# Shaping an antibody against a DUF5615 protein

The target is a bacterial DUF5615 domain-containing protein, possibly just one domain of it. Its site combines loops near the N-terminus with neighboring strands and helices rich in charged side chains.

Target sequence: MRILLDENVDRRLKRDFTGGHEVVTVAEAGWVGKSNGEFLKLAEREFDVLLSTDKGIPHQQNLSGFDLTVLLLRARSNAYEDLAPLMDEVNAALESVESGTVVRISSDR

Starting antibody Fv: VH: QVQLQQPGAELVKPGASVKLSCKASGYTFTSYPMHWVKQRPGRGLEWIGRINTYNGKAKYNEKFKSKATLTVDKPSSTAYMQLSSLTSEDSAVYYCARMPVTEIGDSDYWGQGTTLTVSS VL: QAVVTQESALTTSPGETVTLTCRSSTGPIGLGILANWVQEKPDHLFTGLIGGTNIRDPGVPARFSGSLIGDKAALTITGAQTEDEAIYFCALYYSKRFVFGGGTKLTVL

In silico complex, binder last:
């Protein structure tokens, strides 16, 4: 699948994906500084999955109409060391993603 | 190098089914969707559908929903299109293609096409 | 469904600049509709030229460029060559779907 890492997600996570995905950062796409509405439309065109830590995305946008899955990570911080332990759950979730949904993945369990 | 290998020709009878293959090499098969395209002389190109090569979920052009079935075999890096209830209208060249939107610099790659002849 | 309109045929000469156009019945290209340009040469040889409306694919000669002219997508060949004689398809992309134009037959005499 084609996977977009939001600008607040550490790019080192690219190497923690399994399953043979194309993983691109917002910086590599040239989309830094877009509004959430603009950003989601761009992500929907070219990607299957958005990986983010921005809790505002589900509150600001109606995702049910988007051909995009949002994986929302919650950890102690956005540091790589705090996000990387979630990647086993991320990789498992990628086996059953559904368009127009938000899957929340948290370190507090 | 990226290559999409298709059989050159298939000859089938009306009412039968056929399964066309597209073997990918030179890239990670599960990273990109596979598209299928129909070409008939004088009718241009028609998009049939795409398949997510990681999870096997397909999207279809409405015209082809009852005609075409897209599948993948991940271990062999091969995409398949089955065409059912064949008629003379199904005689065409069929392509597999990796056609990402290239705002980020990806290239399109096309198979050489399979010529399907439905002979009464 | 969208109707994609292209010139049926154009004739040019070696060294001339020629512009092919592509129009969508559903609205302006560039707001949620991207145009890809694909070249077909004899023996069903398809080569991607332009993606995302204006991004030249790697290895494509610099004489090919994509742009917007008003509401249309345009493929410009600056200094046409005899090997550019081919059929050129516009493929409109929206919501992970493609719709093809009828193709423009370019003759270079």
């Amino acid at each position: 699948m084609r996977i977009l890492l939001d600008e607040n997600v550490d790019r080192r996570l690219k190497r923690d994906f399994t399953g043979g995905h194309e993983v691109v950062t917002v910086a590599e796409a040239g989309w830094v500084g877009k509004s959430n509405g603009e950003f989601l439309k761009l992500a929907e065109r070219e990607f299957d999955v958005l990986l983010s830590t921005d809790k505002g995305i589900p509150h600001q946008q109606n995702l049910s109409g988007f051909d995009l899955t949002v994986l929302l990570l919650r950890a102690r911080s956005n540091a790589y060391e705090d996000l990387a332990p979630l990647m086993d759950e991320v990789n498992a979730a990628l086996e059953s993603v559904e368009s127009g949904t938000v899957v929340r993945i948290s370190s507090d369990r | 190098q990226v290559q999409l290998q298709q059989p050159g020709a298939e000859l089938v009878k009306p009412g039968a089914s056929v399964k066309l293959s597209c073997k990918a090499s030179g890239y990670t098969f599960t990273s990109y969707p596979m598209h299928w395209v129909k070409q008939r002389p004088g009718r241009g190109l028609e998009w049939i559908g795409r398949i997510n090569t990681y999870n096997g979920k397909a999207k279809y052009n409405e015209k082809f929903k009852s005609k075409a079935t897209l599948t993948v075999d991940k271990p062999s890096s091969t995409a398949y299109m089955q065409l059912s209830s064949l008629t003379s209208e199904d005689s065409a060249v069929y392509y597999c293609a990796r056609m990402p939107v290239t705002e980020i610099g990806d290239s399109d790659y096309w198979g050489q096409g399979t010529t399907l002849t439905v002979s009464s | 469904q969208a109707v994609v309109t292209q010139e049926s045929a154009l004739t040019t000469s070696p060294g001339e600049t020629v512009t092919l156009t592509c129009r969508s019945s559903t609205g302006p290209i560039g707001l949620g509709i991207l145009a890809n340009w694909v070249q077909e040469k004899p023996d069903h040889l398809f080569t991607g030229l332009i993606g995302g409306t204006n991004i030249r694919d790697p290895g494509v000669p610099a004489r090919f460029s994509g742009s917007l002219i008003g509401d249309k997508a345009a493929l410009t060949i600056t200094g046409a060559q005899t090997e550019d004689e081919a059929i050129y398809f516009c493929a409109l992309y929206y919501s992970k779907r493609f719709v093809f134009g009828g193709g423009t037959k370019l003759t270079v005499l």

All structures and outcomes here come from computation, not measurement. Antibody residues carry H: (heavy) or L: (light) and are numbered sequentially along each chain; unprefixed residues are the target's. Each round mutates the template, the best design so far, and is compared with it.

## Round 1: H:Tyr54Phe + L:Leu34Pro + L:Ser95Asp

H:Tyr54 nestles against Met1, Gly19 and His21 and hydrogen-bonds to Glu95. L:Leu34 touches Arg45, while L:Ser95 has no steady partner. What do these mutations do?

Prediction: The variant ranks far worse, with no reliable placement on the target. Proline may distort its loop, but the three effects cannot be separated.

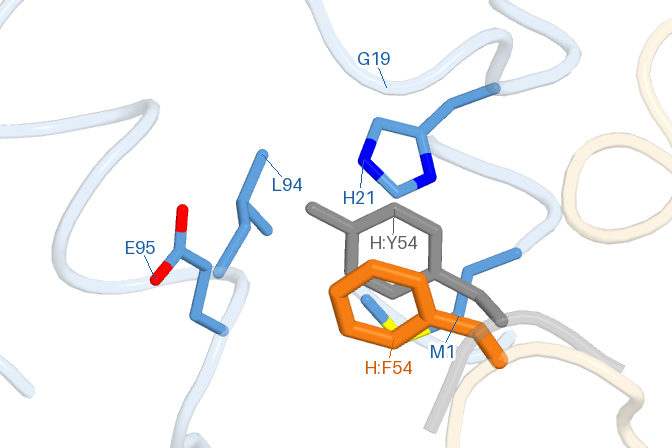
H:Tyr54Phe, with the old side chain gray, the new one orange, and target residues Met1, His21 and Glu95 blue. Each close-up shows one of several predicted models, with close polar atoms joined by dashes; the text follows the consensus of the predictions, so the two can differ.

## Round 2: H:Thr28Ser

H:Thr28 rests on Gly20. Does its methyl group matter?

Prediction: The modelled interaction gets weaker, and the binding mode becomes uncertain. The small Gly20 contact does not readily explain this.

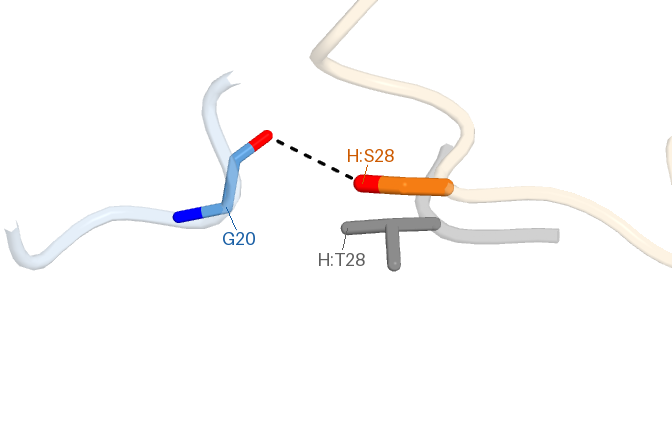
H:Thr28Ser beside Gly20.

## Round 3: H:Arg50Tyr + H:Tyr54Leu + L:Lys96Tyr

H:Arg50 pairs with Asp48. L:Lys96 pairs with Asp67 and hydrogen-bonds to the backbone of Glu44, Phe47 and Asp67. What if both become tyrosine, while leucine replaces the ring beside Met1?

Prediction: A large predicted loss follows, with no dependable structure. Removing positive charges from an acidic patch is a plausible cause.

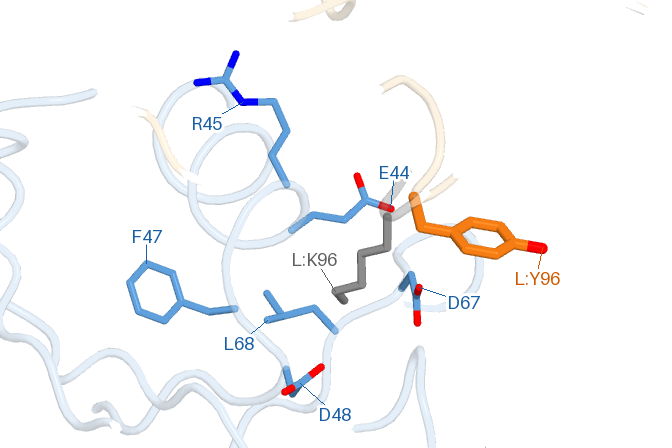
L:Lys96Tyr overlaid on the template's pose, near Glu44, Phe47 and Asp67.

## Round 4: H:Val101Asn + H:Asp106Tyr + L:Tyr93His

H:Val101 touches Glu46, H:Asp106 forms a salt bridge with Arg2, and L:Tyr93 lies against Arg45, hydrogen-bonding to its backbone. How do the replacements fare?

Prediction: They are predicted to destabilize the complex greatly, leaving its geometry unresolved. Losing the charge opposite Arg2 may contribute.

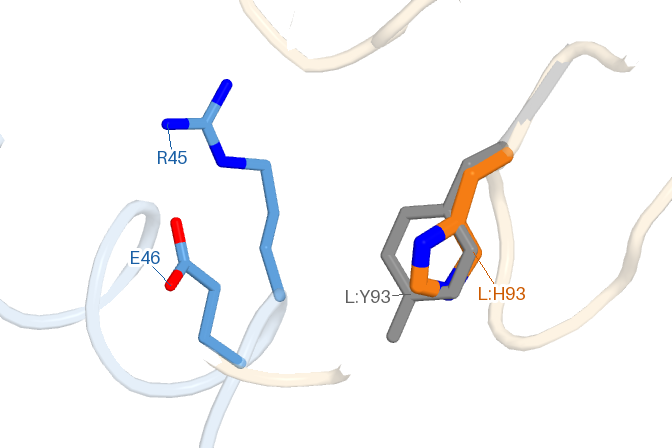
L:Tyr93His overlaid on the template's pose, near Arg45 and Glu46.

## Round 5: L:Tyr93Leu

What happens when leucine alone replaces the tyrosine against Arg45?

Prediction: This is expected to be a much weaker binder, with no clear placement. The template probably depends on the ring, its hydroxyl's bond to the Arg45 backbone, or both.

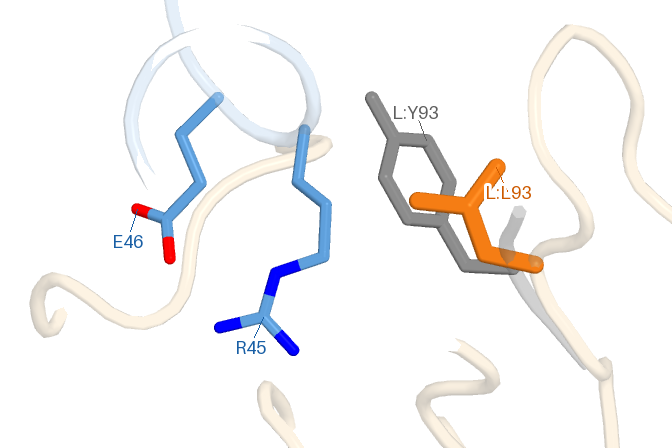
L:Tyr93Leu overlaid on the template's pose, near Arg45 and Glu46.

## Round 6: H:Tyr54Asn + H:Val101Ala + H:Ile104Tyr

H:Tyr54 covers Met1, H:Val101 meets Glu46, and H:Ile104 touches Val24 and Ala29. What comes of shrinking the first two and enlarging the third?

Prediction: The design ranks worse. Its contacts are uncertain, though reduced nonpolar packing could be responsible.

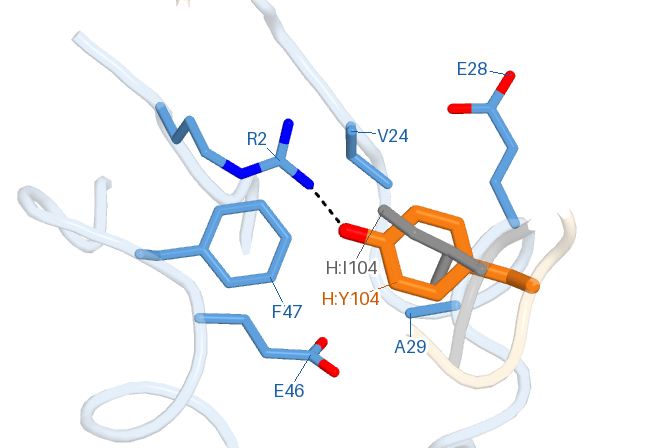
H:Ile104Tyr near Val24, Glu28 and Ala29.

## Round 7: H:Tyr32Lys + H:Arg50Lys + H:Asn55Tyr

H:Tyr32 leans on Glu22, H:Arg50 pairs with Asp48, and H:Asn55 grazes Met1 and Val97. How do two lysines and a new ring compare?

Prediction: The modelled interaction gets much weaker, and no convincing arrangement emerges. Placing positive charges near acids is apparently not enough.

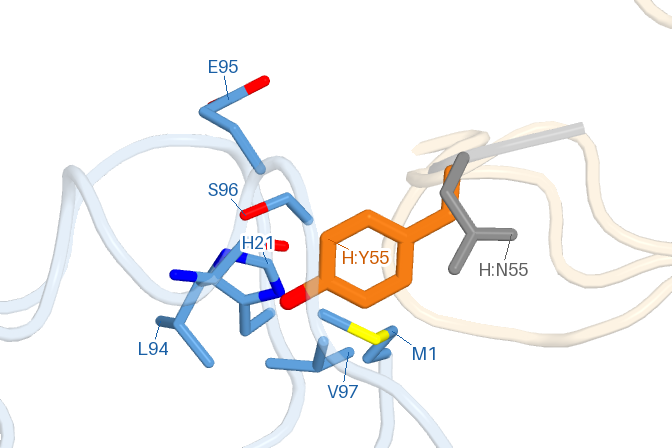
H:Asn55Tyr overlaid on the template's pose, near Met1, Glu95 and Val97.

## Round 8: H:Tyr54Asn

H:Tyr54 contacts Met1, Gly19, His21 and Glu95. What does a small amide do here by itself?

Prediction: The predicted loss is large, with no settled binding mode. Asparagine can hydrogen-bond but cannot fill the ring's space, suggesting that packing matters. Why round 6 suffers less with this same mutation is unclear.

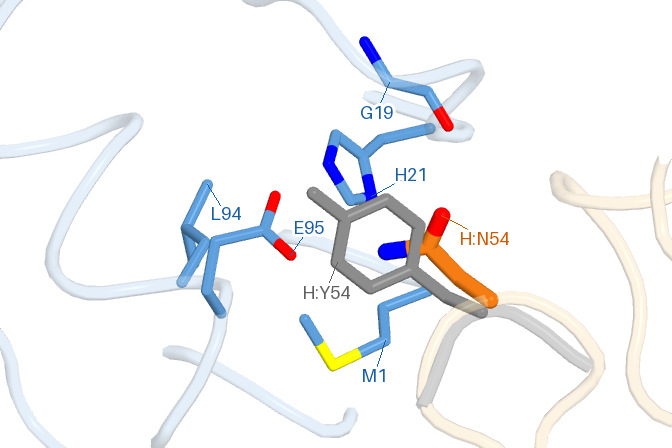
H:Tyr54Asn overlaid on the template's pose, near Met1, His21 and Glu95.

## Round 9: H:Tyr32Asp + H:Lys57Tyr + L:Lys96Arg

H:Tyr32 touches Glu22, H:Lys57 brushes Val97 and Glu98, and L:Lys96 engages Asp67 and nearby backbone. Where does this combination rank?

Prediction: It ranks far worse and cannot be placed reliably. Aspartate may repel Glu22, and arginine's broad tip may fit poorly among the backbone oxygens surrounding the lysine.

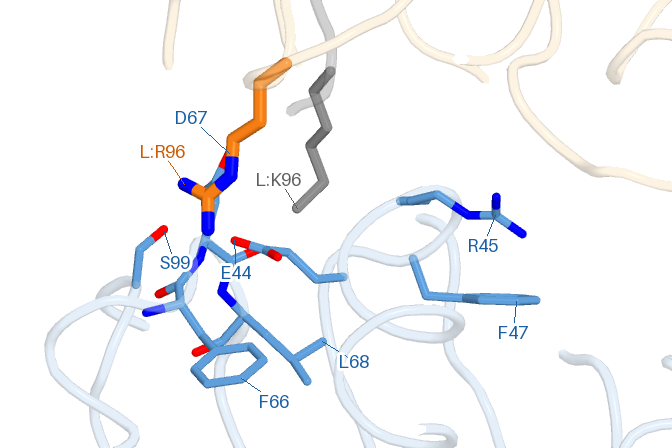
L:Lys96Arg overlaid on the template's pose, near Glu44, Phe47 and Asp67.

## Round 10: H:Ser31Ala

H:Ser31 hydrogen-bonds to the Gly20 backbone through both its own backbone and its hydroxyl, and touches His21 and Glu22. What if the hydroxyl goes?

Prediction: The mutation is predicted to stabilize the complex and joins the template. Alanine keeps the backbone bond and the packing, while H:Thr102 gains contact with Glu46. Perhaps the hydroxyl's bond does not repay the cost of shedding its water.

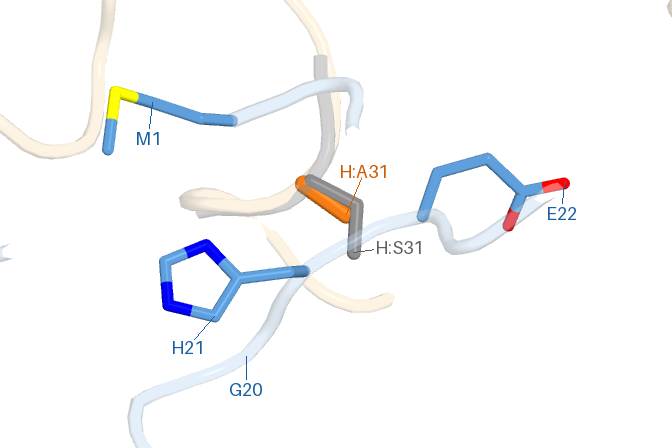
H:Ser31Ala beside Gly20, His21 and Glu22.

## Round 11: H:Thr30Ser + H:Asn52Ser + H:Tyr54Trp

H:Thr30 hydrogen-bonds to the backbone of Met1, Gly19 and Gly20, while H:Asn52 and H:Tyr54 both touch Met1. How does this corner take two serines and a larger ring?

Prediction: A much weaker binder is expected, its orientation uncertain. Tryptophan may crowd the site, or the serines may support it less well.

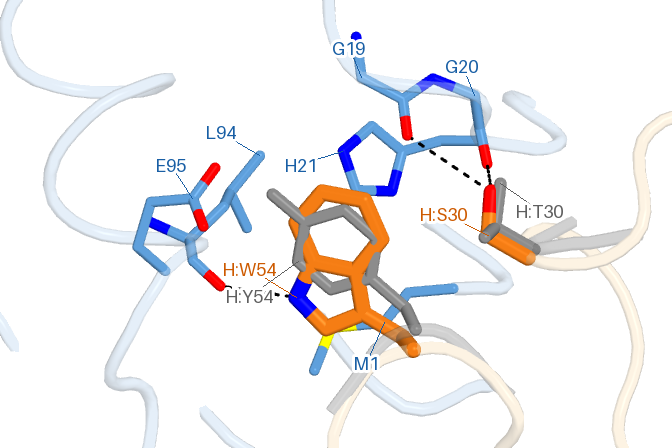
H:Tyr54Trp + H:Thr30Ser near Met1, Gly19, Gly20 and His21.

## Round 12: H:Ala31Thr + H:Thr102Leu + H:Glu103Asp

H:Ala31 sits against His21 and Glu22, and H:Thr102 against Glu46. H:Glu103 bonds with Trp31 and Arg45 but lies near the like-charged Glu46. What follows from resizing all three?

Prediction: The design ranks far worse, without a trustworthy structure. One possibility is that branched threonine is too bulky at H:31, where the two backbones meet.

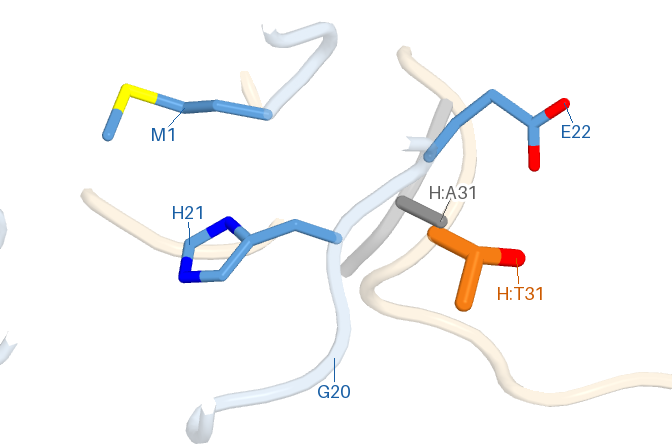
H:Ala31Thr overlaid on the template's pose, near Gly20, His21 and Glu22.

## Round 13: H:Thr28Ala + H:Ile104Val + L:Ile33Arg

H:Thr28 touches Gly20, H:Ile104 touches Val24, and L:Ile33 skims Arg45. What do two trims and an added charge bring?

Prediction: They bring a predicted loss. H:Ala28 still meets Gly20 and H:Tyr54 gains Leu94, but H:Val104 only grazes Glu28 and L:Arg33 finds no lasting partner. Lost Val24 packing or repulsion from Arg45 could contribute.

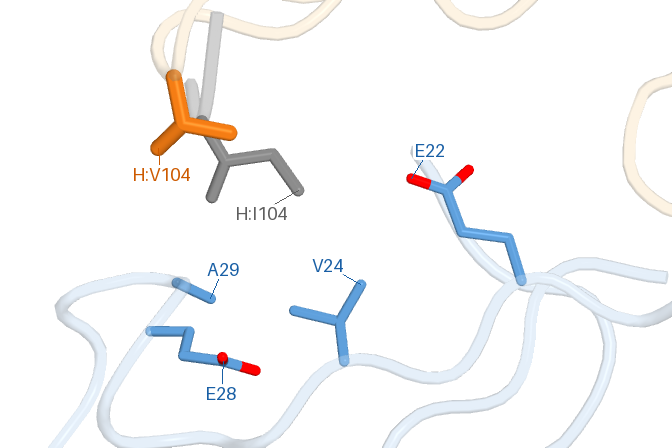
H:Ile104Val near Val24, Glu28 and Ala29.

## Round 14: H:Pro33Gln + H:Lys59His + H:Ile104Tyr

H:Pro33 just reaches Arg2, H:Lys59 pairs with Asp67, and H:Ile104 rests on Val24. How does the complex respond to these mutations?

Prediction: It is predicted to be strongly destabilized, and its contacts cannot be assigned. Histidine, mostly neutral, probably gives up the salt bridge, though the other mutations may matter too.

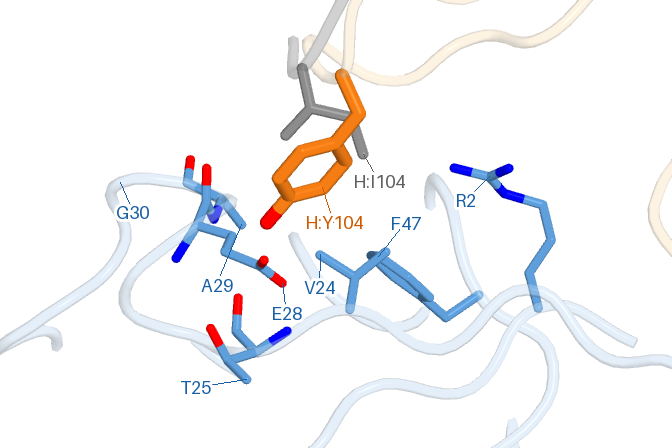
H:Ile104Tyr overlaid on the template's pose, near Arg2, Val24 and Ala29.

## Round 15: H:Tyr32Trp + H:Tyr54Pro + L:Gly32Ser

H:Tyr32 hydrogen-bonds to Glu22, H:Tyr54 lies against Met1 and His21, and L:Gly32 brushes Arg45. What is the effect of exchanging them?

Prediction: The modelled interaction gets far weaker, with no well-defined fit. Proline likely sacrifices the aromatic packing and may also bend the loop.

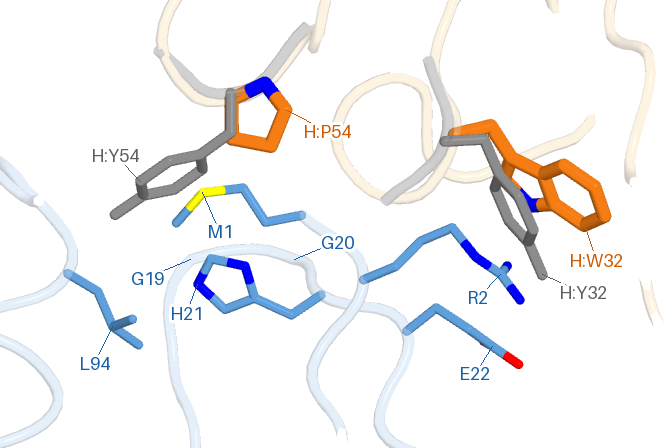
H:Tyr54Pro + H:Tyr32Trp overlaid on the template's pose, near Met1, His21 and Glu22.

## Round 16: H:Tyr54Phe + H:Asn55Leu + L:Leu31Glu

H:Tyr54 hydrogen-bonds to Glu95, H:Asn55 hardly reaches Met1, and L:Leu31 has no regular partner. What if the heavy loop becomes less polar and the light loop acidic?

Prediction: This is expected to be a stronger binder, and all three mutations enter the template. H:Phe54 keeps the ring's packing and adds Leu94, H:Leu55 lies against Met1 and Glu95, and the L:Glu31 backbone hydrogen-bonds to Arg45. H:Ile104 loses Val24.

Broader nonpolar cover around Met1 may outweigh the missing hydroxyl, though no mutation is isolated. Phenylalanine's presence here suggests that round 1's loss owes more to its light-chain mutations.

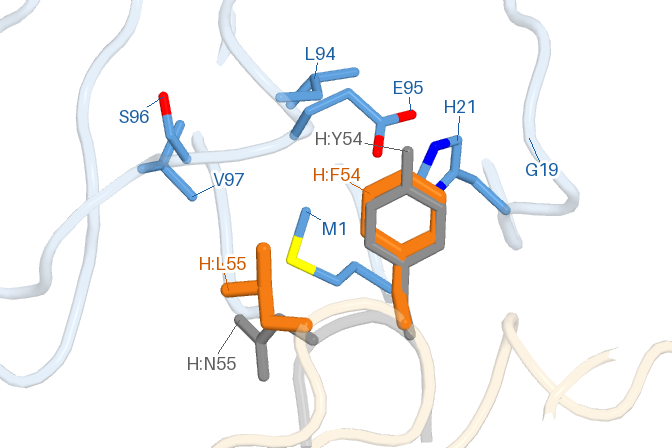
H:Tyr54Phe + H:Asn55Leu near Met1, His21, Leu94 and Glu95.

## Round 17: L:Gly32Leu

L:Gly32 now makes no consistent contact. What does giving it a side chain do?

Prediction: The ranking is essentially unchanged, so the template stays. Leucine reaches Lys41 and L:Glu31 pairs with Lys34, but H:Ile104 leaves Ala29. These shifts may offset each other.

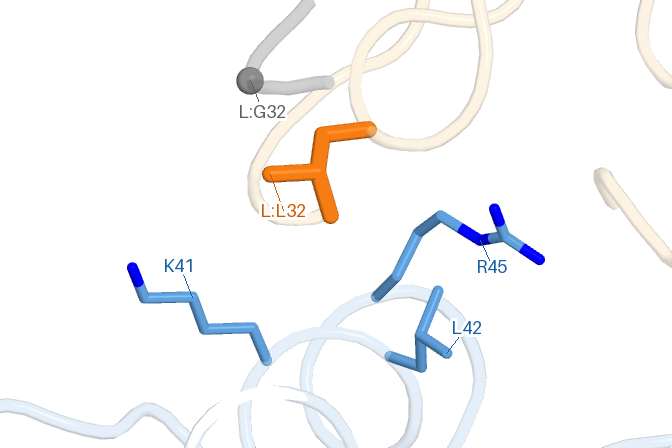
L:Gly32Leu near Lys41, Leu42 and Arg45.

## Round 18: H:Pro100Gly + H:Glu103Thr + L:Gly32Leu

Neither H:Pro100 nor L:Gly32 steadily touches the target, while H:Glu103 forms a salt bridge with Arg45 close to Glu46. What happens when all three change?

Prediction: The result is a predicted gain and a new template. H:Thr103 settles against Ala29 and Trp31, L:Leu32 meets Lys41 and Leu42, and H:Gly100 grazes Glu46. H:Pro33 and H:Val101 now press on Arg2, the latter also on Phe47. H:Ile104 loses its packing with Ala29, as does L:Tyr93 with Arg45.

Threonine may relieve repulsion from Glu46, and glycine may let the loop reseat. Since L:Gly32Leu alone is neutral, the gain probably needs at least one heavy-chain mutation.

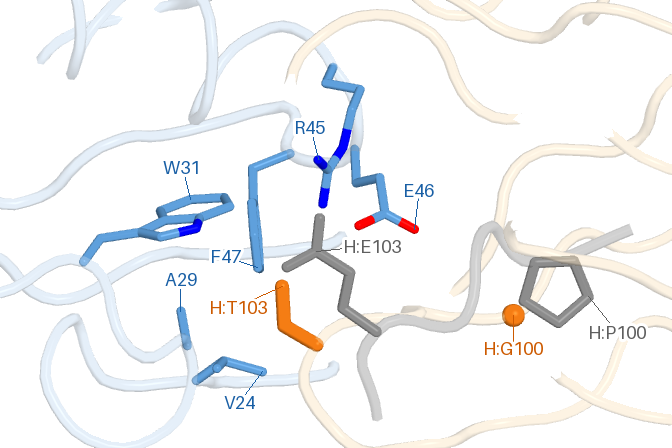
H:Glu103Thr + H:Pro100Gly near Ala29, Trp31, Arg45 and Glu46, with the previous binder overlaid on the new pose.

## What does this target want?

The best design overall comes from round 18 and ranks far better than the start, with a confidently predicted interface. It carries H:Ser31Ala + H:Tyr54Phe + H:Asn55Leu + H:Pro100Gly + H:Glu103Thr + L:Leu31Glu + L:Gly32Leu.

Final sequence: VH: QVQLQQPGAELVKPGASVKLSCKASGYTFTAYPMHWVKQRPGRGLEWIGRINTFLGKAKYNEKFKSKATLTVDKPSSTAYMQLSSLTSEDSAVYYCARMGVTTIGDSDYWGQGTTLTVSS VL: QAVVTQESALTTSPGETVTLTCRSSTGPIGELILANWVQEKPDHLFTGLIGGTNIRDPGVPARFSGSLIGDKAALTITGAQTEDEAIYFCALYYSKRFVFGGGTKLTVL

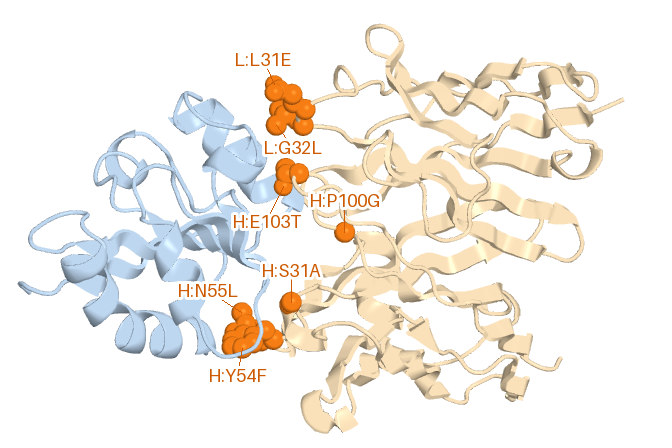
The final complex, with the target pale blue, the binder pale orange, and side chains that differ from the start as orange spheres.

Around Met1, the predictions favor nonpolar cover: a six-membered aromatic ring at H:54 with leucine at H:55. Beside Gly20 they favor close backbone pairing, with threonines at H:28 and H:30 and a small alanine at H:31.

Across the charged surface, they favor keeping L:Lys96 and H:Arg50 facing Asp67, and retaining tyrosine at L:93. As parts of combinations, they also favor flexible H:Gly100, neutral H:Thr103 against Ala29 and Trp31, acidic L:Glu31 near Lys34, and L:Leu32 against Lys41 and Leu42.

The clearest things to avoid are asparagine at H:54, leucine at L:93 and serine at H:28, each a predicted loss alone. Combined mutations suggest, less firmly, avoiding new prolines in contact loops, extra bulk at H:31, acids facing Glu22 or Glu46, and replacement of L:Lys96.